Editing a nanobody against a HAD family hydrolase

The target is a HAD family hydrolase, or possibly one domain of it: MARSSRRALVNAQADGWTCVIVTNGRTIQQETKIRNPGLDRLVQGWVVSEAVGHKKPEPEIFQAAAAAVGLPLPGAWVIGDSPHADIAGADALGLRSVWVTDGRPWTQGSYEPTHTAPDVASAINHAIGTRP

The starting nanobody, numbered sequentially rather than by an antibody scheme, is: QVQLVESGGGLVQAGGSLRLSCAASRSTLSGYIVGWYRQAPGKQRELVADIYIFGRTKYADSVKGRFTIARDNAKNTAYLQMNSLKPEDTAVYYCNARDYANPDENLWGQGTQVTVSS

Here is the predicted structure of the unmutated complex.
């Protein structure tokens, strides 16, 4: 995990944000990917599509993420690199989003992110600059 | 389906303490948001406390600072520690479990009576 991403998550937590990982995949595999680098100590929760029975961009997995940590979903930011899974998912729920470009252009015509950022750390730093 | 059994209720003097337990069987509580609700005679059932999957807790204003919810996944049990009890805490207390993937679907225990005399 990049040091700048770790710093951004620490800063988000210090500013009172609740960070939740929303991932499509198998439960054991995804939890291992979260725990091995110590990410479980930098976020306040996670949901995995296999365990929820729904995957991004379906609204149910985002709703399950909010439920898992006991917070309301309205006012949340969705940060991700997938136009379809992350940004379309956020758009369908009326949530703000930051698309992590990694140097790619935005090519979707029917929805767009609230903001774009070149990497995850920049995306997190943008979201925490707004109030929860 | 998870099944919930409450215990620890009883009669206690005002200012006293009780610890309620909610034991789960047939499945684990680890995937459930666990709550305690109470219902006094002639009143609506009200939330007392919730504990979420990753440990966040919420309390009704009327019990903040006096009650503590906790879970012990190794014992498959959730607890409500009730201190500084008041006569208005008298109610049937129910354990509740909600699957975080389907939080509108609630599972309920049978209830345990708590009576606080003045």
């Amino acid at each position: 995990m990049a040091r700048s991403s770790r710093r951004a998550l620490v800063n988000a937590q210090a500013d009172g944000w609740t960070c939740v990982i929303v991932t499509n995949g198998r439960t054991i595999q995804q939890e291992t990917k979260i725990r091995n680098p110590g990410l479980d100590r930098l976020v306040q929760g996670w949901v995995v599509s296999e365990a929820v029975g729904h995957k991004k961009p379906e609204p149910e997995i985002f709703q399950a993420a909010a439920a898992a940590v006991g917070l309301p979903l309205p006012g949340a930011w969705v940060i991700g690199d997938s136009p379809h899974a992350d940004i379309a998912g956020a758009d369908a729920l009326g949530l703000r989003s930051v698309w992590v470009t990694d140097g790619r252009p935005w090519t979707q015509g029917s929805y767009e992110p609230t903001h774009t950022a070149p990497d995850v750390a920049s995306a997190i730093n943008h979201a925490i600059g707004t109030r929860p | 389906q998870v099944q919930l059994v409450e215990s620890g209720g009883g009669l206690v003097q005002a200012g006293g303490s009780l610890r309620l337990s909610c034991a789960a069987s047939r499945s684990t509580l680890s995937g459930y948001i666990v709550g305690w609700y109470r219902q006094a005679p002639g009143k609506q059932r009200e939330l007392v406390a919730d504990i979420y999957i990753f440990g966040r807790t919420k309390y009704a204003d009327s019990v903040k600072g006096r009650f503590t919810i906790a879970r012990d996944n190794a014992k498959n049990t959730a607890y409500l520690q009730m201190n500084s009890l008041k006569p208005e805490d008298t109610a049937v207390y129910y354990c509740n479990a909600r699957d975080y993937a389907n939080p509108d679907e609630n599972l309920w225990g049978q209830g345990t009576q708590v009576t606080v005399s003045s």

All structures and outcomes here are computed predictions, not measurements.

The first candidate carries Y100→D in the nanobody's CDR3, where the tyrosine rests against target V47, V52, A64 and A68. Predicted affinity falls sharply. The model finds no reliable placement for the nanobody, probably because a short, charged side chain cannot cover these nonpolar residues and is costly to take out of water. The starting design remains the parent sequence, the best so far and the basis for further edits.

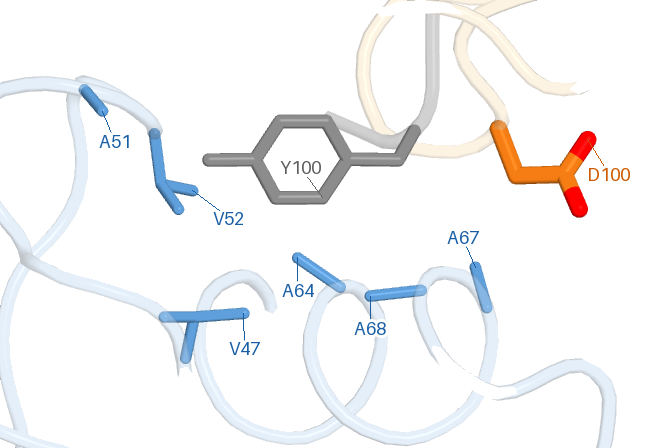
Y100→D, laid onto the parent's pose near target V47, V52, A64 and A68, with the old side chain gray, the new one orange and target residues blue. Each close-up shows one of several predicted models, with close polar atoms joined by dashes; the discussion ignores those that don't recur across predictions.

The next candidate is F54→P + Y100→D. In CDR2, F54 lies against target Q44, G45, W46 and A68, while Y100 covers the valines and alanines just described. The pair is predicted to destabilize the complex greatly, and no dependable pose emerges. Since the aspartate does as much alone, the proline's own effect cannot be judged.

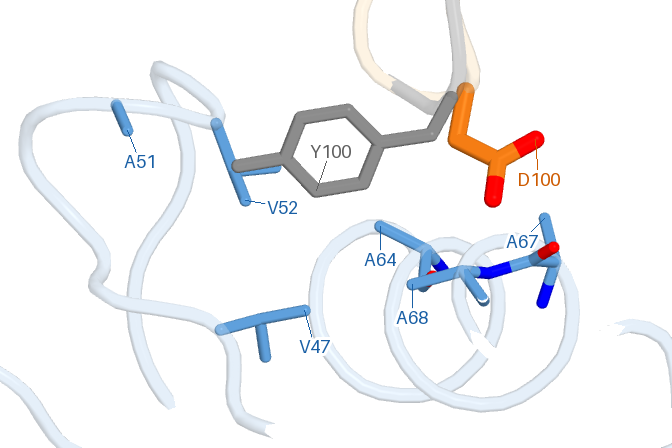
Y100→D, laid onto the parent's pose beside target V47, V52, A64 and A68.

F54→N + P103→R replaces that same phenylalanine along with a CDR3 proline that only grazes target A67. This candidate is far less likely to bind, by the model, which leaves its position uncertain. Exchanging a broad ring for a small polar amide plausibly gives up much packing, though the arginine may share responsibility.

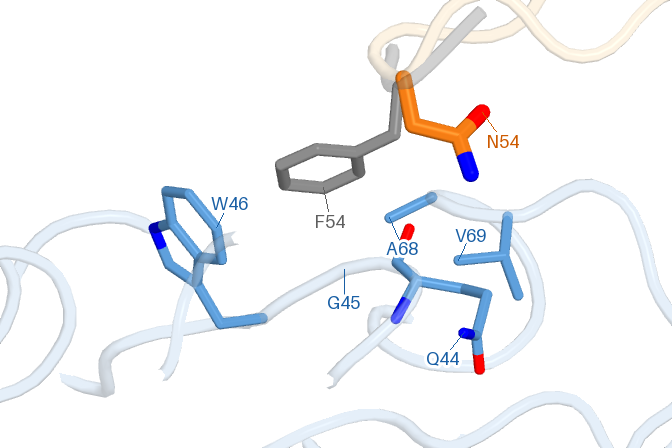
F54→N, laid onto the parent's pose near target Q44, G45, W46 and A68.

Y52→F removes the hydroxyl from a CDR2 ring that sits against target V69 and G70. Predicted affinity rises markedly, and this candidate becomes the parent sequence. The phenylalanine keeps both contacts, and the nanobody's R56 gains a hydrogen bond to the backbone of target G70. The hydroxyl had no evident partner on the target, so removing it may spare the cost of shedding its water or let neighboring side chains settle better.

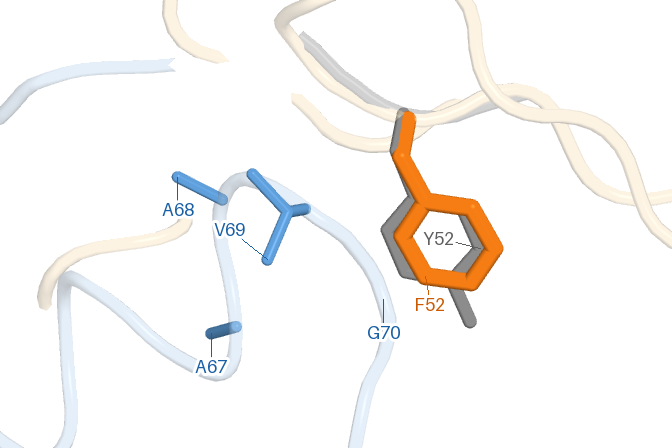
Y52→F beside target A67, A68, V69 and G70.

In I33→A + A101→L, the edited residues are a CDR1 isoleucine touching target A67 and a CDR3 alanine touching target V52. The result is a large fall in predicted affinity. L101 still meets target V52, but A33 makes no steady contact, and the nanobody's Y100 now reaches A67. Two hydrogen bonds to the target backbone disappear, from I53 to A68 and from K58 to G70. Shrinking one side chain while enlarging another may shift the nanobody out of register, although neither edit is tested alone.

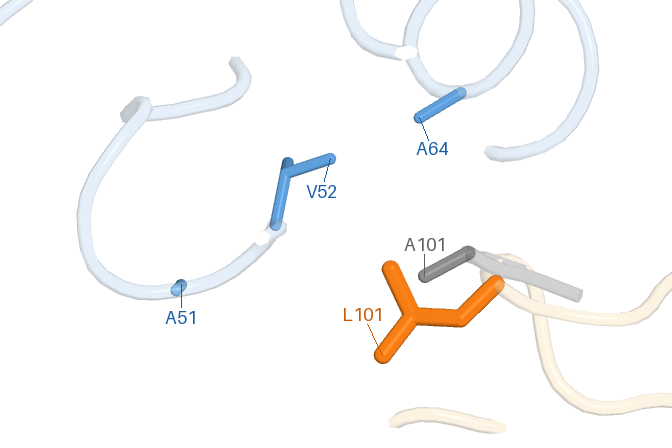
A101→L near target A51, V52 and A64.

G31→L + F52→Y changes a CDR1 glycine with no steady target contact and restores the hydroxyl to the ring beside target V69 and G70. By the model, binding becomes much less likely. L31 finds no lasting partner, Y52 keeps the ring's contacts, and target A67 loses the nanobody's I33 while gaining Y100. The result agrees with the earlier preference for phenylalanine at position 52, with the leucine's share unknown.

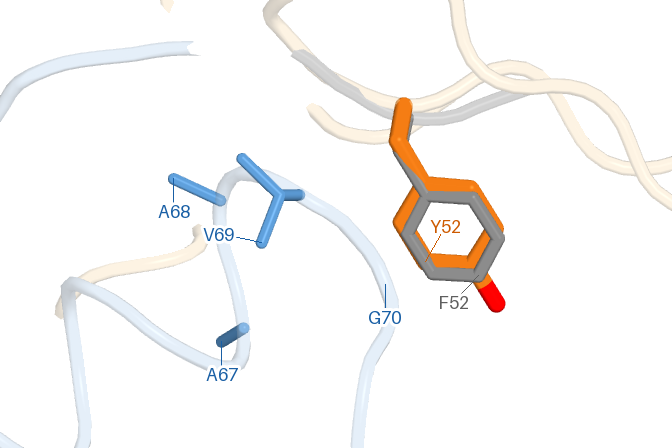
F52→Y beside target A67, A68, V69 and G70.

I33→E alters only the isoleucine that leans on target A67. It is predicted to destabilize the complex severely, leaving no trustworthy pose. An alanine methyl group offers nothing to a carboxylate, so the edit probably trades a useful nonpolar contact for an unpaired charge.

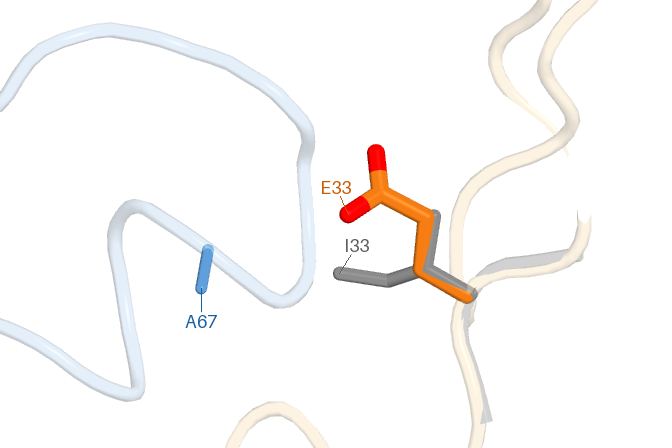
I33→E, laid onto the parent's pose next to target A67.

With F54→I, an aliphatic side chain takes the place of the ring spanning target Q44, G45, W46 and A68. Predicted affinity drops steeply. The model cannot settle on a placement, which suggests that hydrophobicity alone is insufficient here. A flat ring can lie along the exposed backbone around a glycine in a way that branched isoleucine probably cannot.

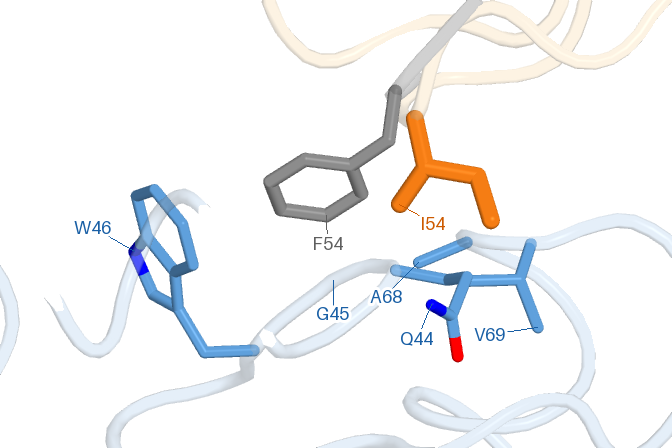
F54→I, laid onto the parent's pose near target Q44, G45, W46 and A68.

I53→F + P103→F introduces two rings. In this parent, the nanobody's I53 touches target A68 and forms a backbone-to-backbone hydrogen bond with it, while P103 rests on target A67. The candidate is much less likely to bind, by the model, and has no well-defined pose. Either ring could crowd the close approach to these two helical alanines.

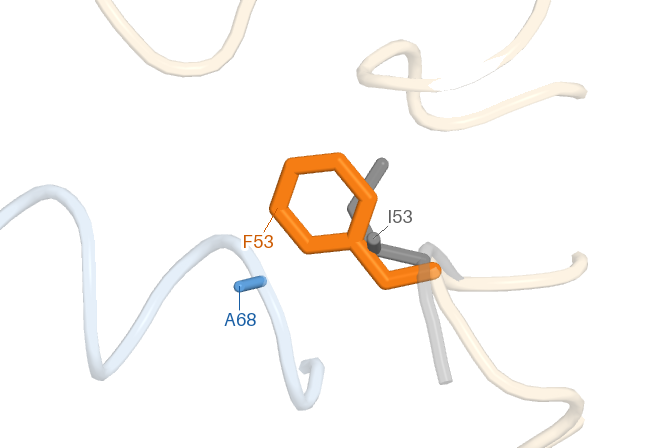
I53→F, laid onto the parent's pose next to target A68.

I53→Y + R56→F pairs another edit beside target A68 with replacement of the CDR2 arginine, which touches target L71 and hydrogen bonds to the backbone of G70. A large destabilization of the complex is predicted, with the binding geometry unresolved. Phenylalanine cannot supply the arginine's hydrogen bond, and tyrosine may be too bulky at position 53, but the two effects cannot be separated.

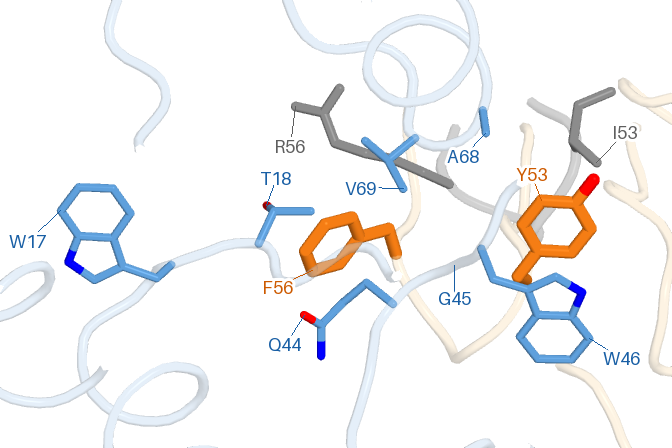
I53→Y + R56→F, with target W17, T18, Q44, G45, W46, A68 and V69 drawn.

G31→N + D104→N changes one residue in CDR1 and one in CDR3, neither in steady contact with the target. Predicted affinity rises, and both edits enter the parent sequence. Neither asparagine makes a lasting contact, and the hydrogen bond from R56 to target G70 is lost, so the contacts do not explain the gain. Altered loop preferences or the removal of a negative charge might contribute.

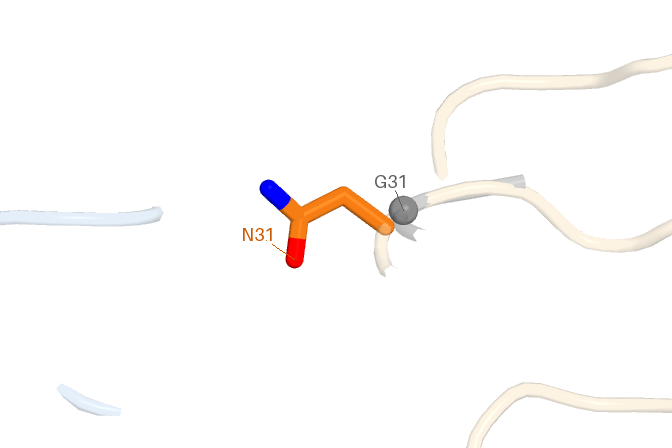
G31→N, with no target residue close enough to be drawn.

F52→L puts leucine in place of the ring against target V69 and G70. The model rates this candidate far less likely to bind and gives it no reliable pose. Leucine is nonpolar but lacks a broad, flat face. Taken with the tyrosine result, this suggests that the site favors an aromatic ring without a polar tip.

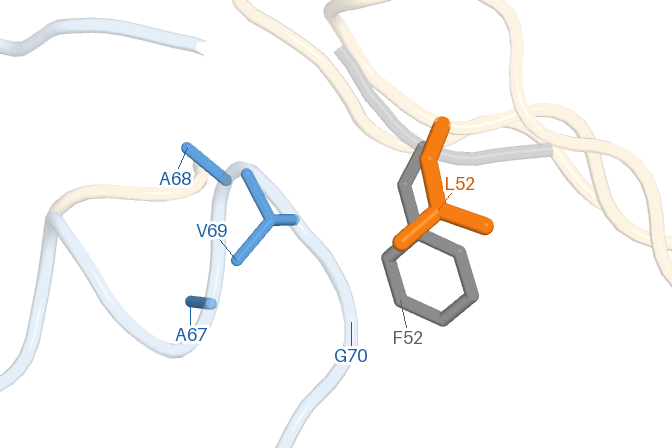
F52→L, laid onto the parent's pose beside target A67, A68, V69 and G70.

F54→A cuts the side chain lying on target Q44, G45, W46 and A68 back to a methyl group. Predicted affinity falls a long way, and the nanobody's placement becomes uncertain. Alanine adds neither bulk nor charge, so the simplest inference is that the ring's own packing is needed.

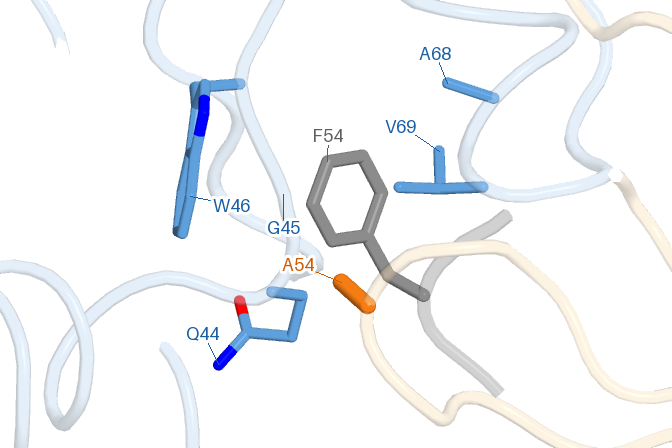
F54→A, laid onto the parent's pose near target Q44, G45, W46 and A68.

I53→L + D99→H changes the residue that touches and hydrogen bonds to target A68, together with a CDR3 aspartate that has no steady target contact. The pair is predicted to stabilize the complex and is carried into the parent sequence. L53 keeps both interactions with A68, while H99 makes no lasting contact. Leucine's different branching may fit better, or losing another negative charge may help, but the unchanged contacts single out neither edit.

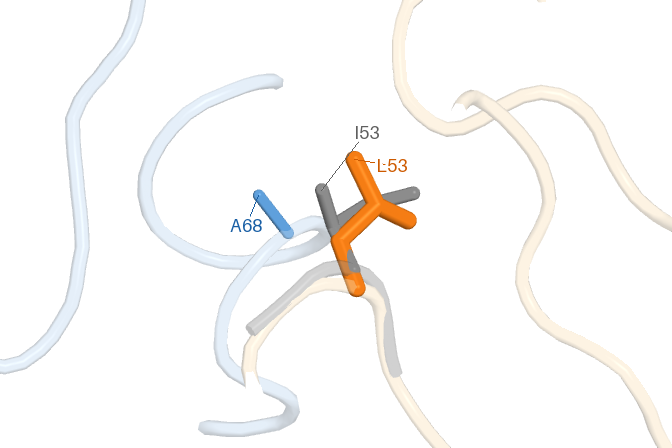
I53→L next to target A68.

F54→W enlarges the ring that covers target Q44, G45, W46 and A68. Predicted affinity falls, though less than with isoleucine or alanine here, and the parent sequence stays as it is. Tryptophan retains those contacts and also reaches target V69. An aromatic face seems to preserve the binding mode, while the larger ring may fit less comfortably, so touching more of the target is not necessarily a gain.

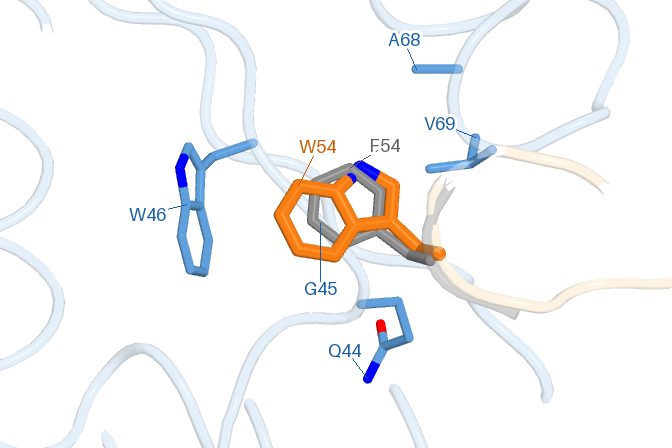
F54→W against target Q44, G45, W46, A68 and V69.

F52→G + L53→I removes the ring from target V69 and G70 and returns isoleucine to the position bonded to target A68. This is predicted to destabilize the complex substantially. G52 only brushes A68, and I53 touches that alanine without the backbone hydrogen bond. Isoleucine made this bond in earlier parents, so the missing ring and glycine's flexibility are the likelier causes of its loss.

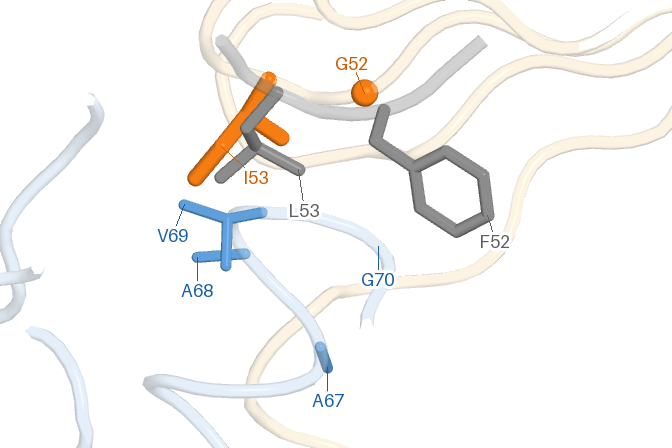
F52→G + L53→I near target A67, A68, V69 and G70.

F52→Y + F54→S edits both CDR2 rings, the first lying on target V69 and G70 and the second on Q44, G45, W46 and A68. Binding is far less likely, by the model, and no convincing pose remains. Tyrosine at position 52 still allowed a pose in earlier designs, which points toward the small, polar serine as the main disruption, although it is not tested alone.

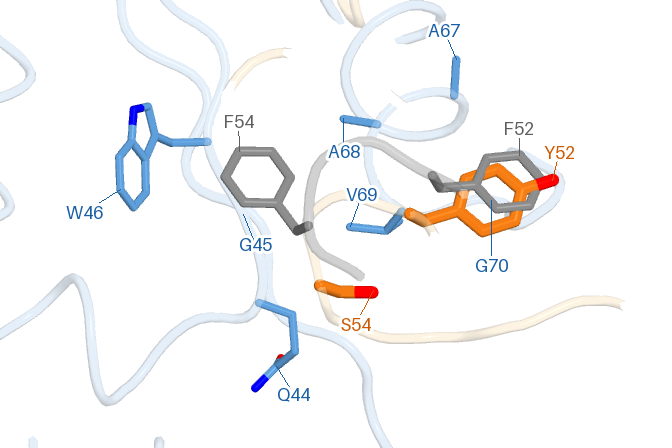
F52→Y + F54→S, laid onto the parent's pose near target Q44, G45, W46, A68, V69 and G70.

The best design overall carries G31→N + Y52→F + I53→L + D99→H + D104→N. Its predicted affinity is far above that of the starting nanobody, and its interface is modelled with confidence, including the hydrogen bond from R56 to target G70. Its sequence is: QVQLVESGGGLVQAGGSLRLSCAASRSTLSNYIVGWYRQAPGKQRELVADIFLFGRTKYADSVKGRFTIARDNAKNTAYLQMNSLKPEDTAVYYCNARHYANPNENLWGQGTQVTVSS

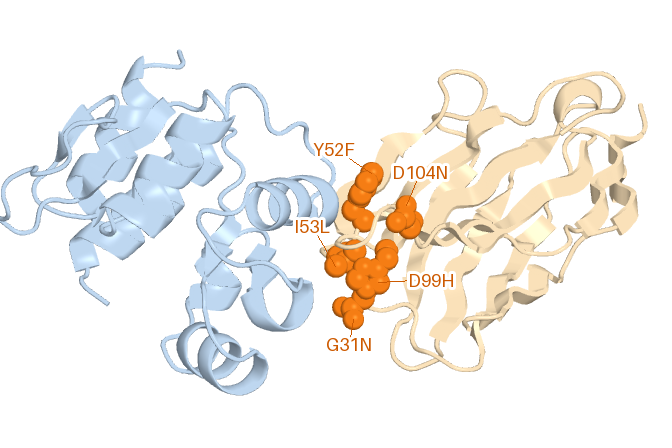
The whole final complex, with the target pale blue, the nanobody pale orange and the side chains that differ from the start as orange spheres.

The predictions favor a binder that covers this target's small nonpolar residues and exposed backbone with closely fitted side chains. CDR2 carries much of the interface. It does best with phenylalanine at position 52, against target V69 and G70, and at position 54, against target Q44, G45, W46 and A68. Between them, leucine or isoleucine at 53 accommodates the backbone hydrogen bond to target A68. The nanobody's R56 and K58 donate hydrogen bonds to the backbone of target G70, though neither is tested alone. Outside CDR2, the favored design keeps Y100 over target V47, V52, A64 and A68, I33 on target A67, and the small A101 beside target V52.

The predictions disfavor acidic side chains at binder positions 33 and 100, a hydroxyl on the ring at 52, loss of either CDR2 ring and, less strongly, tryptophan at 54. Aromatic residues at 53 also appear unfavorable, but only on evidence from paired edits. N31, H99 and N104 accompany predicted gains without steadily touching the target, so their individual value remains uncertain.